# Mutating a nanobody against a sigma factor

A tryptophan in a surface loop marks this site on a sigma-70 family RNA polymerase sigma factor. The helices around it present arginines, tyrosines and histidines.

Target sequence: MKVKEYLHQAYRLDKRIQSDIEEMECLREMAASVSSPSWDEKVQTSRSTDAKFVRCLERIMDLERKINAEVDNLVALKEQIRCVINEVEDTDERMVLRYRYVHNFTWEQIGDELNADRTTVYRWHNAALNHVTLPENPIKI

Starting nanobody: QVQLQESGGGLVQAGGSLRLSCAASGSDISSDDMGWYRQAPGKQREFVAISDEFDTDYAGSVKGRFTISRDNAKNTVYLQMNSLEPEDTAVYYCNVIDGGGAYWGQGTQVTVSA

The predicted pose of the binder on its target:
Amino acid sequence: MKVKEYLHQAYRLDKRIQSDIEEMECLREMAASVSSPSWDEKVQTSRSTDAKFVRCLERIMDLERKINAEVDNLVALKEQIRCVINEVEDTDERMVLRYRYVHNFTWEQIGDELNADRTTVYRWHNAALNHVTLPENPIKI
Amino acid sequence: QVQLQESGGGLVQAGGSLRLSCAASGSDISSDDMGWYRQAPGKQREFVAISDEFDTDYAGSVKGRFTISRDNAKNTVYLQMNSLEPEDTAVYYCNVIDGGGAYWGQGTQVTVSA
């Protein structure tokens, strides 16, 4: 596994979690719509409305469990990444790695935080990746 | 070992457009950062654009005019350059960033006439 592949796993998992949360929000809006009072609810308060509401709730519960598992995995991965980054000797290199891979900063934000232009930030990032040593048992998502 | 081949450079008038291509061979680069840098005569090589798996970034001088994109199936990155200015005249280099910036192409000349 390349160093870049290992560090990028946190970005990938963050994006997956964000997508799953957005899906859950959509499902919650659908559940609220199905439960809204209306003449359609009068007709559907029998089995149809209940069935749709139950299906929404079941999907929401499944997605909550998935998101919780993904968050647990992300916490474990970021803890390992922090340890890997702490092994990098140079302070500027460590800070670039922390901002990028632990805090998900954009390159513009990193430049602003380190008071450095983009050429300098990318130079530090390239050097930092070369100085990273993967852990003995790297987490793979 | 990754080998990079840039193409698409040339002479263009100010306000014109060019599309640069950088084809990679020897390794799958889909998870690597790919970037464009440029070097004008007598100046140091400077950052232009970078693409990673999830986002892109641009130098302030080219933002809004240049667009980086990639086609992972072709192992290729592109730089669409619009509204070109004479100050954009340089040799443009593609690189793959995987831990040291070791892989550079030969460069392609872009010349923008007034």

Every structure and binding effect here is computed, not measured. Numbering runs sequentially along each chain, without an antibody scheme. Each variant is made from, and compared with, the parent, meaning the best design so far.

## S31T, D52E, G99P and G100N

These mutations are expected to weaken the complex greatly, leaving no reliable pose. In the parent, CDR2's Asp52 forms a salt bridge with target Arg100, while the other three residues only graze the target. Glutamate keeps the charge but may misplace it, and proline may distort CDR3.

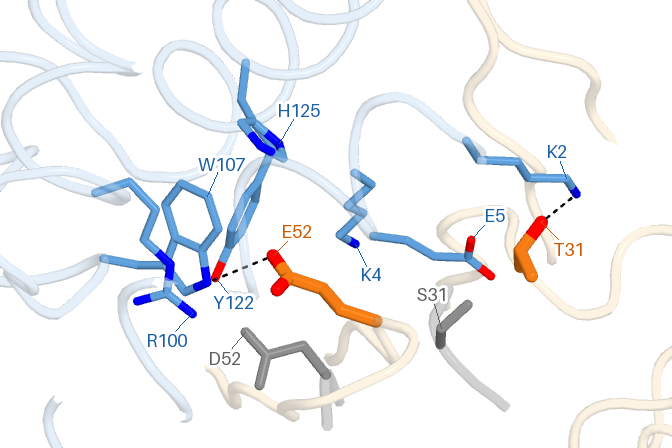
D52E and S31T near target Lys4, Arg100 and Trp107, with old side chains gray, new ones orange and target residues blue. The close-ups each come from a single predicted structure, whose polar contacts are dashed; some don't hold up in repeat predictions, and the text doesn't count them.

## S31N, D52E, D57F and Y58Q

We would expect far weaker binding, and the pose is uncertain. Binder Asp57 normally lies against target Trp107, pairs with Arg118 and hydrogen-bonds to Tyr122. Phenylalanine can make neither polar interaction, and Asp52 changes too.

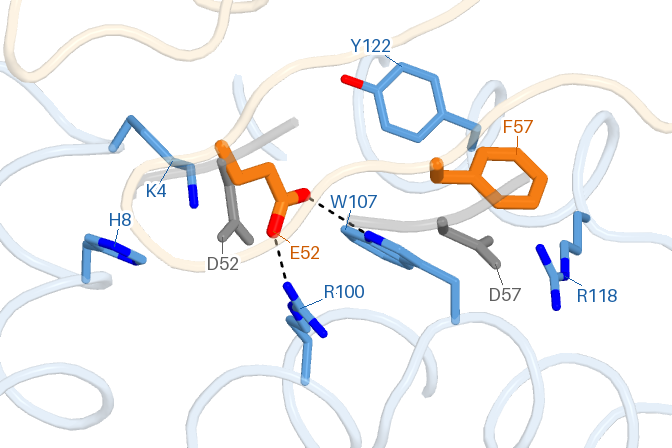
D52E and D57F near target Arg100, Arg118 and Tyr122.

## S31Y, D33G, D52R and I97V

Predicted affinity falls sharply, with no dependable pose. Glycine removes binder Asp33's salt bridge to target Lys4, and arginine at 52 puts a positive charge where target Arg100 had an acidic partner. Both are plausible causes.

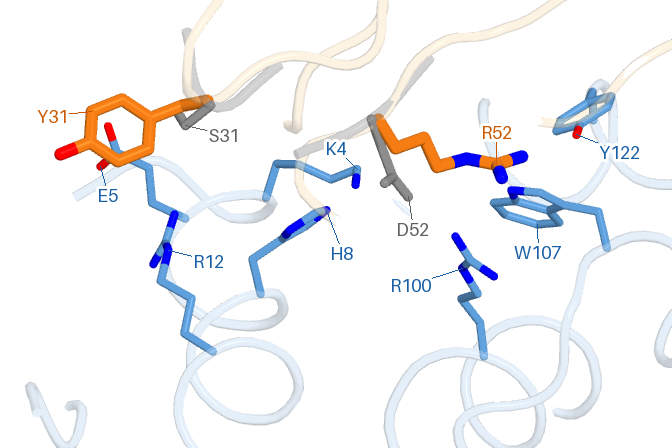
S31Y and D52R, overlaid on the parent's pose, near target Lys4, His8 and Arg100.

## D32W and Y58V

This pair is expected to leave the complex about as stable. Target Lys2 loses its salt bridge with CDR1's Asp32 and its hydrogen bond to the binder's Asp28 backbone, so these links appear dispensable. Binder Tyr58 had only brushed target Arg118. The parent stays.

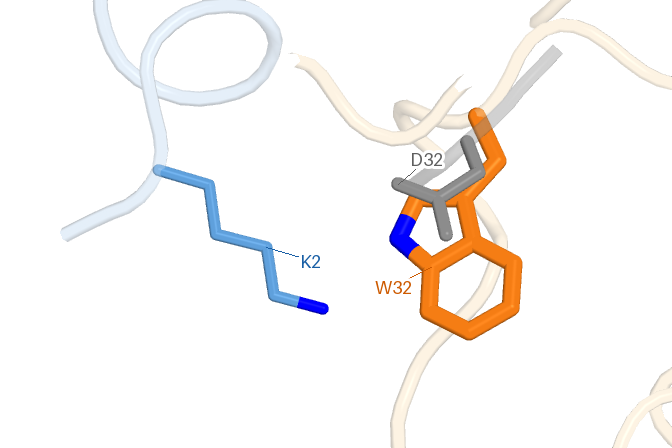
D32W beside target Lys2.

## S31T, D32N and G99W

We would expect much weaker binding, and no convincing pose emerges. Losing binder Asp32's charge was just tolerated, so suspicion falls on tryptophan replacing Gly99, which lay close to target Leu129 and Asn130 and may have little room.

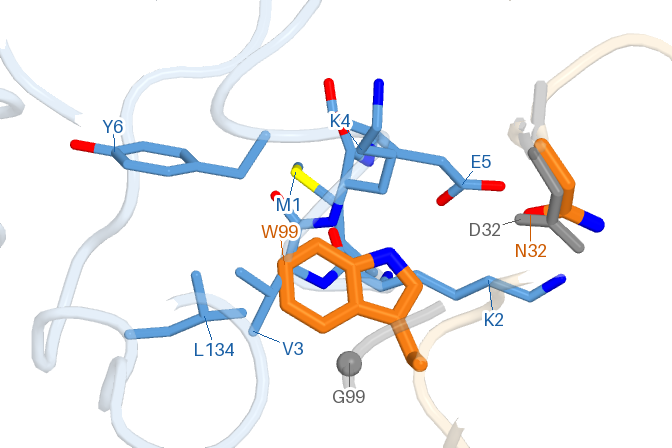
G99W and D32N, overlaid on the parent's pose, near target Lys2, Val3 and Lys4.

## E53D and I97L

Predicted affinity is roughly level, and the parent is retained. The shorter acid at 53 loses the salt bridge to target Arg12, while leucine rests on target Asn126 as isoleucine did. New packing by binder Tyr37 and Phe54, on target Thr119 and Arg100 respectively, may compensate.

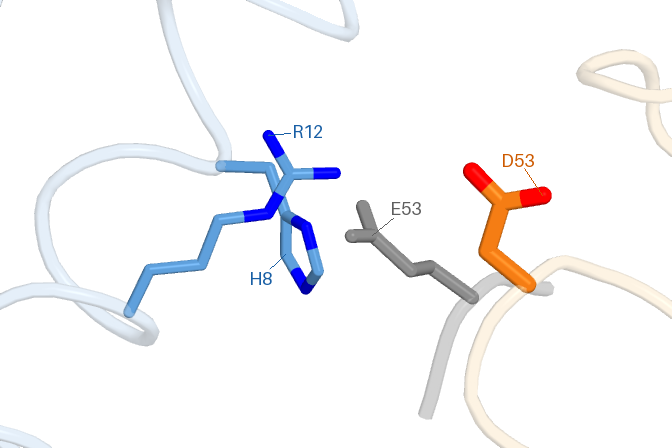
E53D near target His8 and Arg12.

## I50L and D57F

These mutations are expected to destabilize the complex severely, and the pose becomes unreliable. Leucine conservatively replaces an isoleucine that contacts target Tyr122. The likelier cause is removal of the acid facing target Arg118.

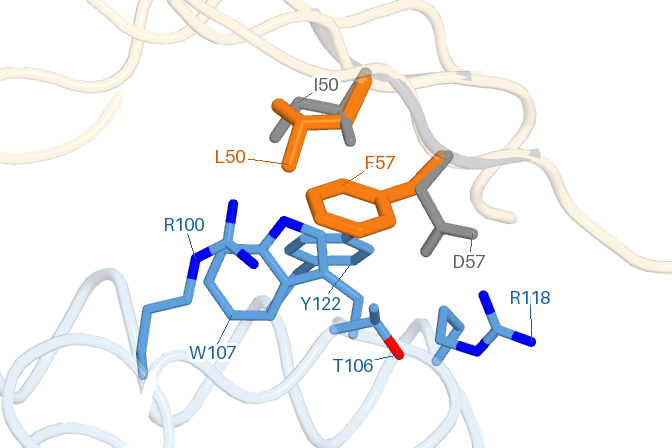
D57F and I50L, overlaid on the parent's pose, near target Trp107, Arg118 and Tyr122.

## S31T, F54Q, I97A and D98W

We would expect stronger binding, and this variant becomes the parent. Binder Phe54 lay against target His8, Tyr11 and Arg12. Glutamine keeps the Tyr11 contact, reaches Arg100 and hydrogen-bonds to the target's loop backbone at Asn104 and Phe105, which a phenyl ring cannot do.

In CDR3, Trp98 adds packing on target Lys2, while Ala97 loosens contact with target Asn126. Binder Thr31 remains peripheral. The gain cannot be assigned to one mutation.

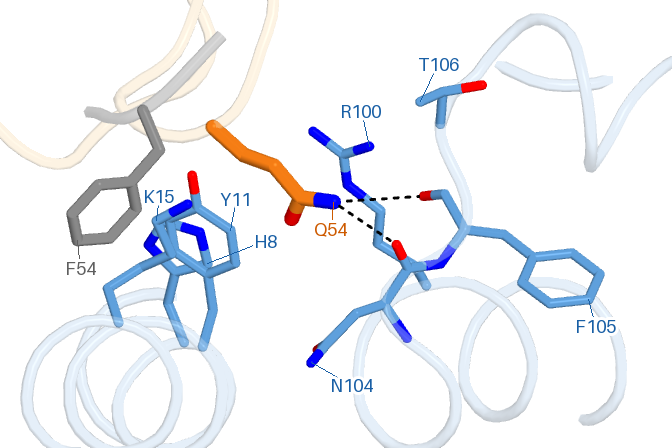
F54Q near target Tyr11, Arg100, Asn104 and Phe105.

## D57T and Y58L

Predicted affinity drops. Threonine still touches target Trp107 and hydrogen-bonds to Arg118, but the salt bridge and the bond to Tyr122 are gone. Binder Lys63 also comes near that arginine, possibly adding repulsion, while Leu58 hardly engages it. A neutral hydroxyl seems an incomplete substitute for the carboxylate.

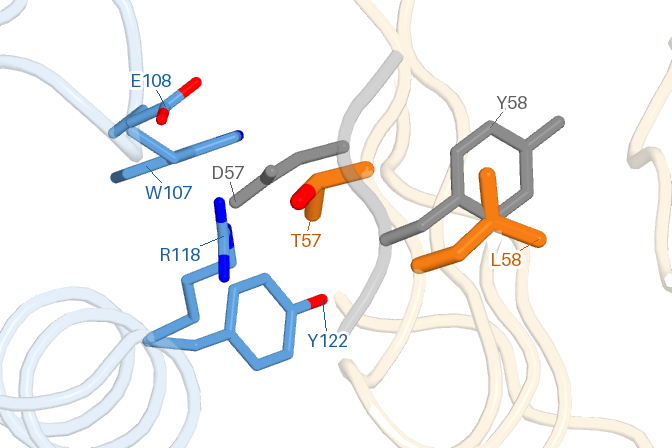
D57T and Y58L near target Trp107, Arg118 and Tyr122.

## D52W, Y58Q and A97M

This set is expected to weaken the complex greatly, leaving its pose unresolved. In this parent, Asp52 bridges target Lys4 and Arg100, and a bulky, neutral indole can replace neither charge pair. The other two positions had little or no contact to lose.

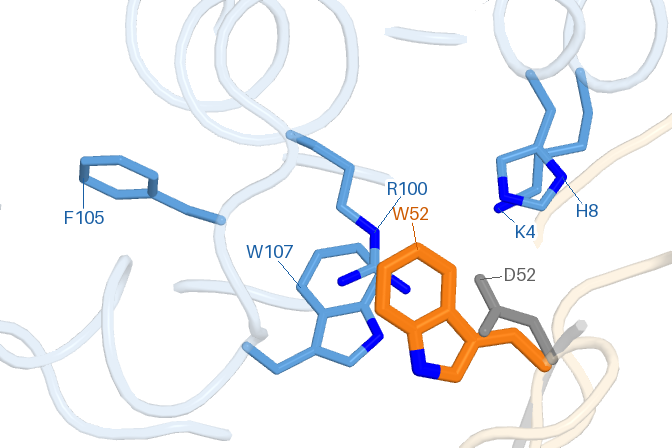
D52W, overlaid on the parent's pose, near target Lys4, Arg100 and Trp107.

## D52Q, Q54F and D57S

We would expect far weaker binding, with no trustworthy pose. The variant neutralizes the acids facing target Arg100 and Arg118 and removes the side chain that bonded to the target's loop backbone. These effects cannot be separated.

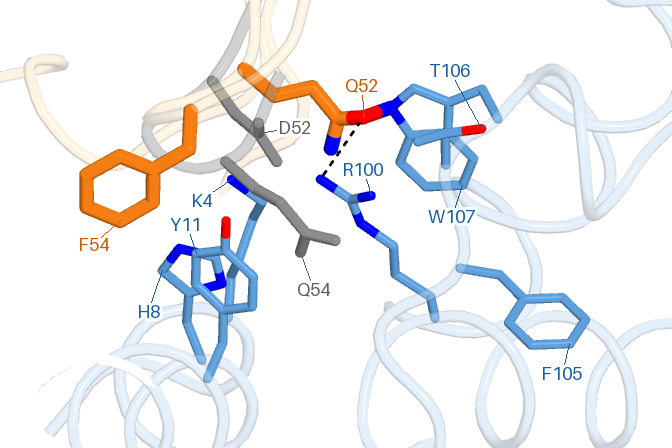
Q54F and D52Q near target Tyr11, Arg100 and Phe105.

## Q54R and D55E

Predicted affinity rises, and both mutations pass into a new parent. Binder Arg54 keeps the backbone bonds to target Asn104 and Phe105, adds one to the backbone of Arg100 and packs against His8. These may outweigh the like charge of target Arg100 nearby.

Binder Glu55 preserves aspartate's salt bridge to target Arg100 and its bond to the Trp107 backbone, and now also packs on that tryptophan. Binder Asp52 trades its bridge to target Lys4 for a hydrogen bond to Trp107.

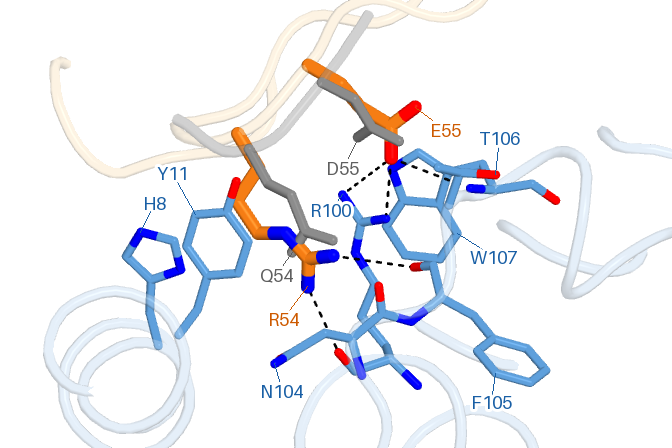
Q54R and D55E near target Arg100, Asn104, Phe105 and Trp107.

## T31Y, E53H, R54Y and D57Q

These mutations are expected to weaken the complex drastically, and no pose is well supported. The acids paired with target Arg12 and Arg118 both disappear, and a rigid ring probably cannot reproduce binder Arg54's backbone bonds.

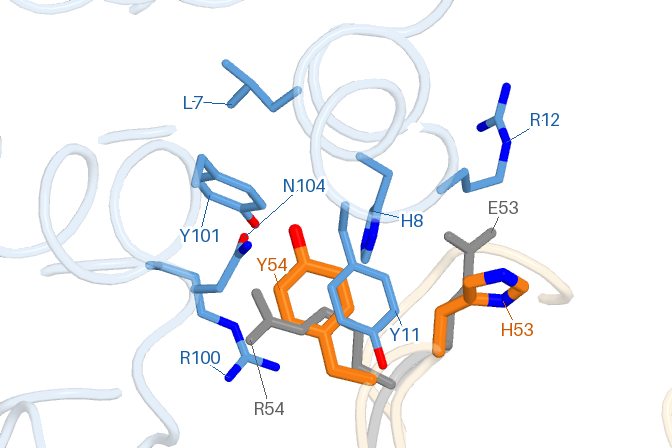
R54Y and E53H near target His8, Tyr11 and Arg12.

## R54W and A97S

We would expect weaker binding. Tryptophan packs widely, on target His8, Tyr11, Arg100, Tyr101 and Asn104, but makes none of arginine's backbone bonds. Binder Glu55 also loses its bond to target Trp107. The packing, even with a new hydrogen bond from binder Ser97 to target Asn126, apparently fails to compensate.

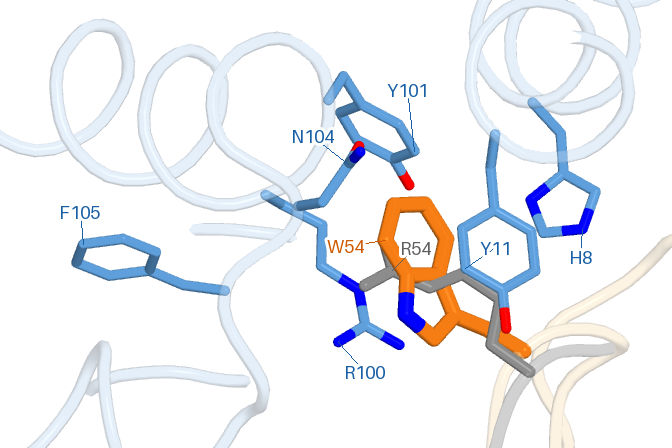
R54W near target His8, Tyr11, Tyr101 and Asn104.

## D33G, R54H, D57Q and G100Y

Predicted affinity falls steeply, without a credible pose. The acids facing target Lys4 and Arg118 are removed, and histidine lacks arginine's reach. Tyrosine may also crowd binder position 100, whose backbone bonded to target Asn130.

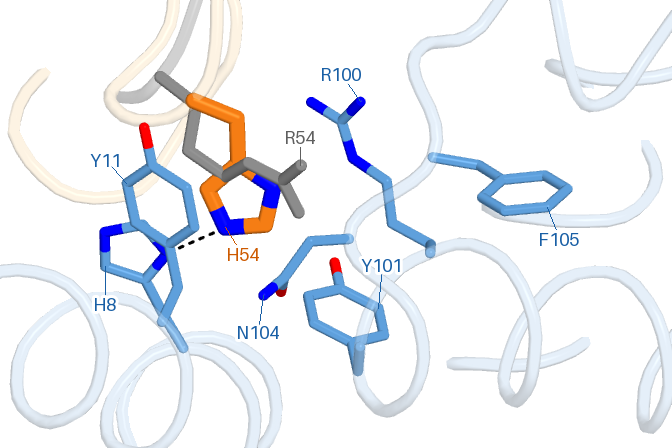
R54H near target Tyr11, Arg100 and Asn104.

## T31L, I50L, R54T and G101Y

This combination is expected to weaken the complex. Threonine touches target His8 and Tyr11 and hydrogen-bonds to Arg100, but seems too short to reach the loop backbone. Binder Leu50 keeps the contact with target Tyr122, while Leu31 and Tyr101 offer little. Binder Asp32's bridge to target Lys2 is also lost.

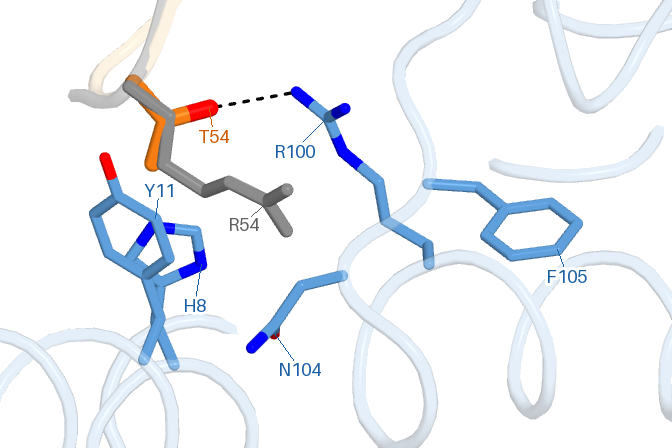
R54T near target His8, Tyr11 and Arg100.

## D33N, R54Q and A102D

We would expect stronger binding, and all three mutations are kept. Glutamine retains the backbone bonds to target Asn104 and Phe105 and hydrogen-bonds to His8, without placing a positive charge beside Arg100. Binder Asn33 exchanges the salt bridge to target Lys4 for a hydrogen bond and packing with His125.

Binder Asp102 only skims target Asn126 and Asn130, while Ser27 and Thr31 gain hydrogen bonds to target Lys2 and Lys4. Since three residues change together, glutamine is not shown to be better than arginine.

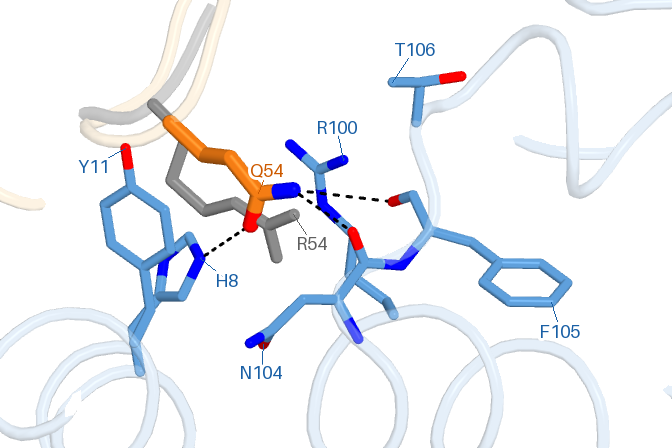
R54Q near target His8, Arg100, Asn104 and Phe105.

## S31T, D33N, F54Q, D55E, I97A, D98W and A102D together

That last variant is the best overall. It is predicted to bind far better than the starting nanobody, although its modelled interface is only moderately certain.

Final nanobody: QVQLQESGGGLVQAGGSLRLSCAASGSDISTDNMGWYRQAPGKQREFVAISDEQETDYAGSVKGRFTISRDNAKNTVYLQMNSLEPEDTAVYYCNVAWGGGDYWGQGTQVTVSA

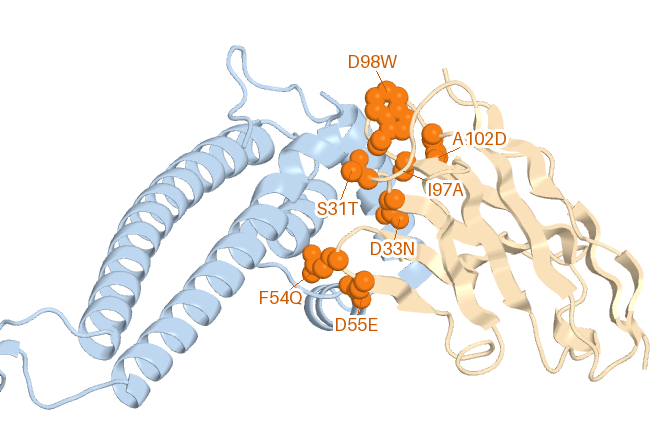
The whole final complex, with the target pale blue, the binder pale orange and side chains that differ from the start as orange spheres.

## What this target wants from a binder

The predictions favor an acidic CDR2: Asp52 and Glu55 facing target Arg100, and Asp57 facing target Arg118 and Tyr122. Every variant that replaces Asp52 or Asp57 fares worse, though always with other mutations present. The bridge from binder Glu53 to target Arg12 appears less essential.

At binder position 54, they favor a long, flexible hydrogen-bond donor, glutamine or arginine, that reaches the backbone of target Asn104 and Phe105. Variants with a ring or threonine in its place are predicted to bind less well.

Around this core, the favored design packs Phe47 and Ile50 against target Tyr122, offers Asn33 to target His125, and lays Trp98 along target Lys2 with backbone bonds to Val3 and Lys4. The predictions argue against removing the central acids or trading backbone hydrogen bonds for bulk and, more tentatively, against replacing the CDR3 glycines.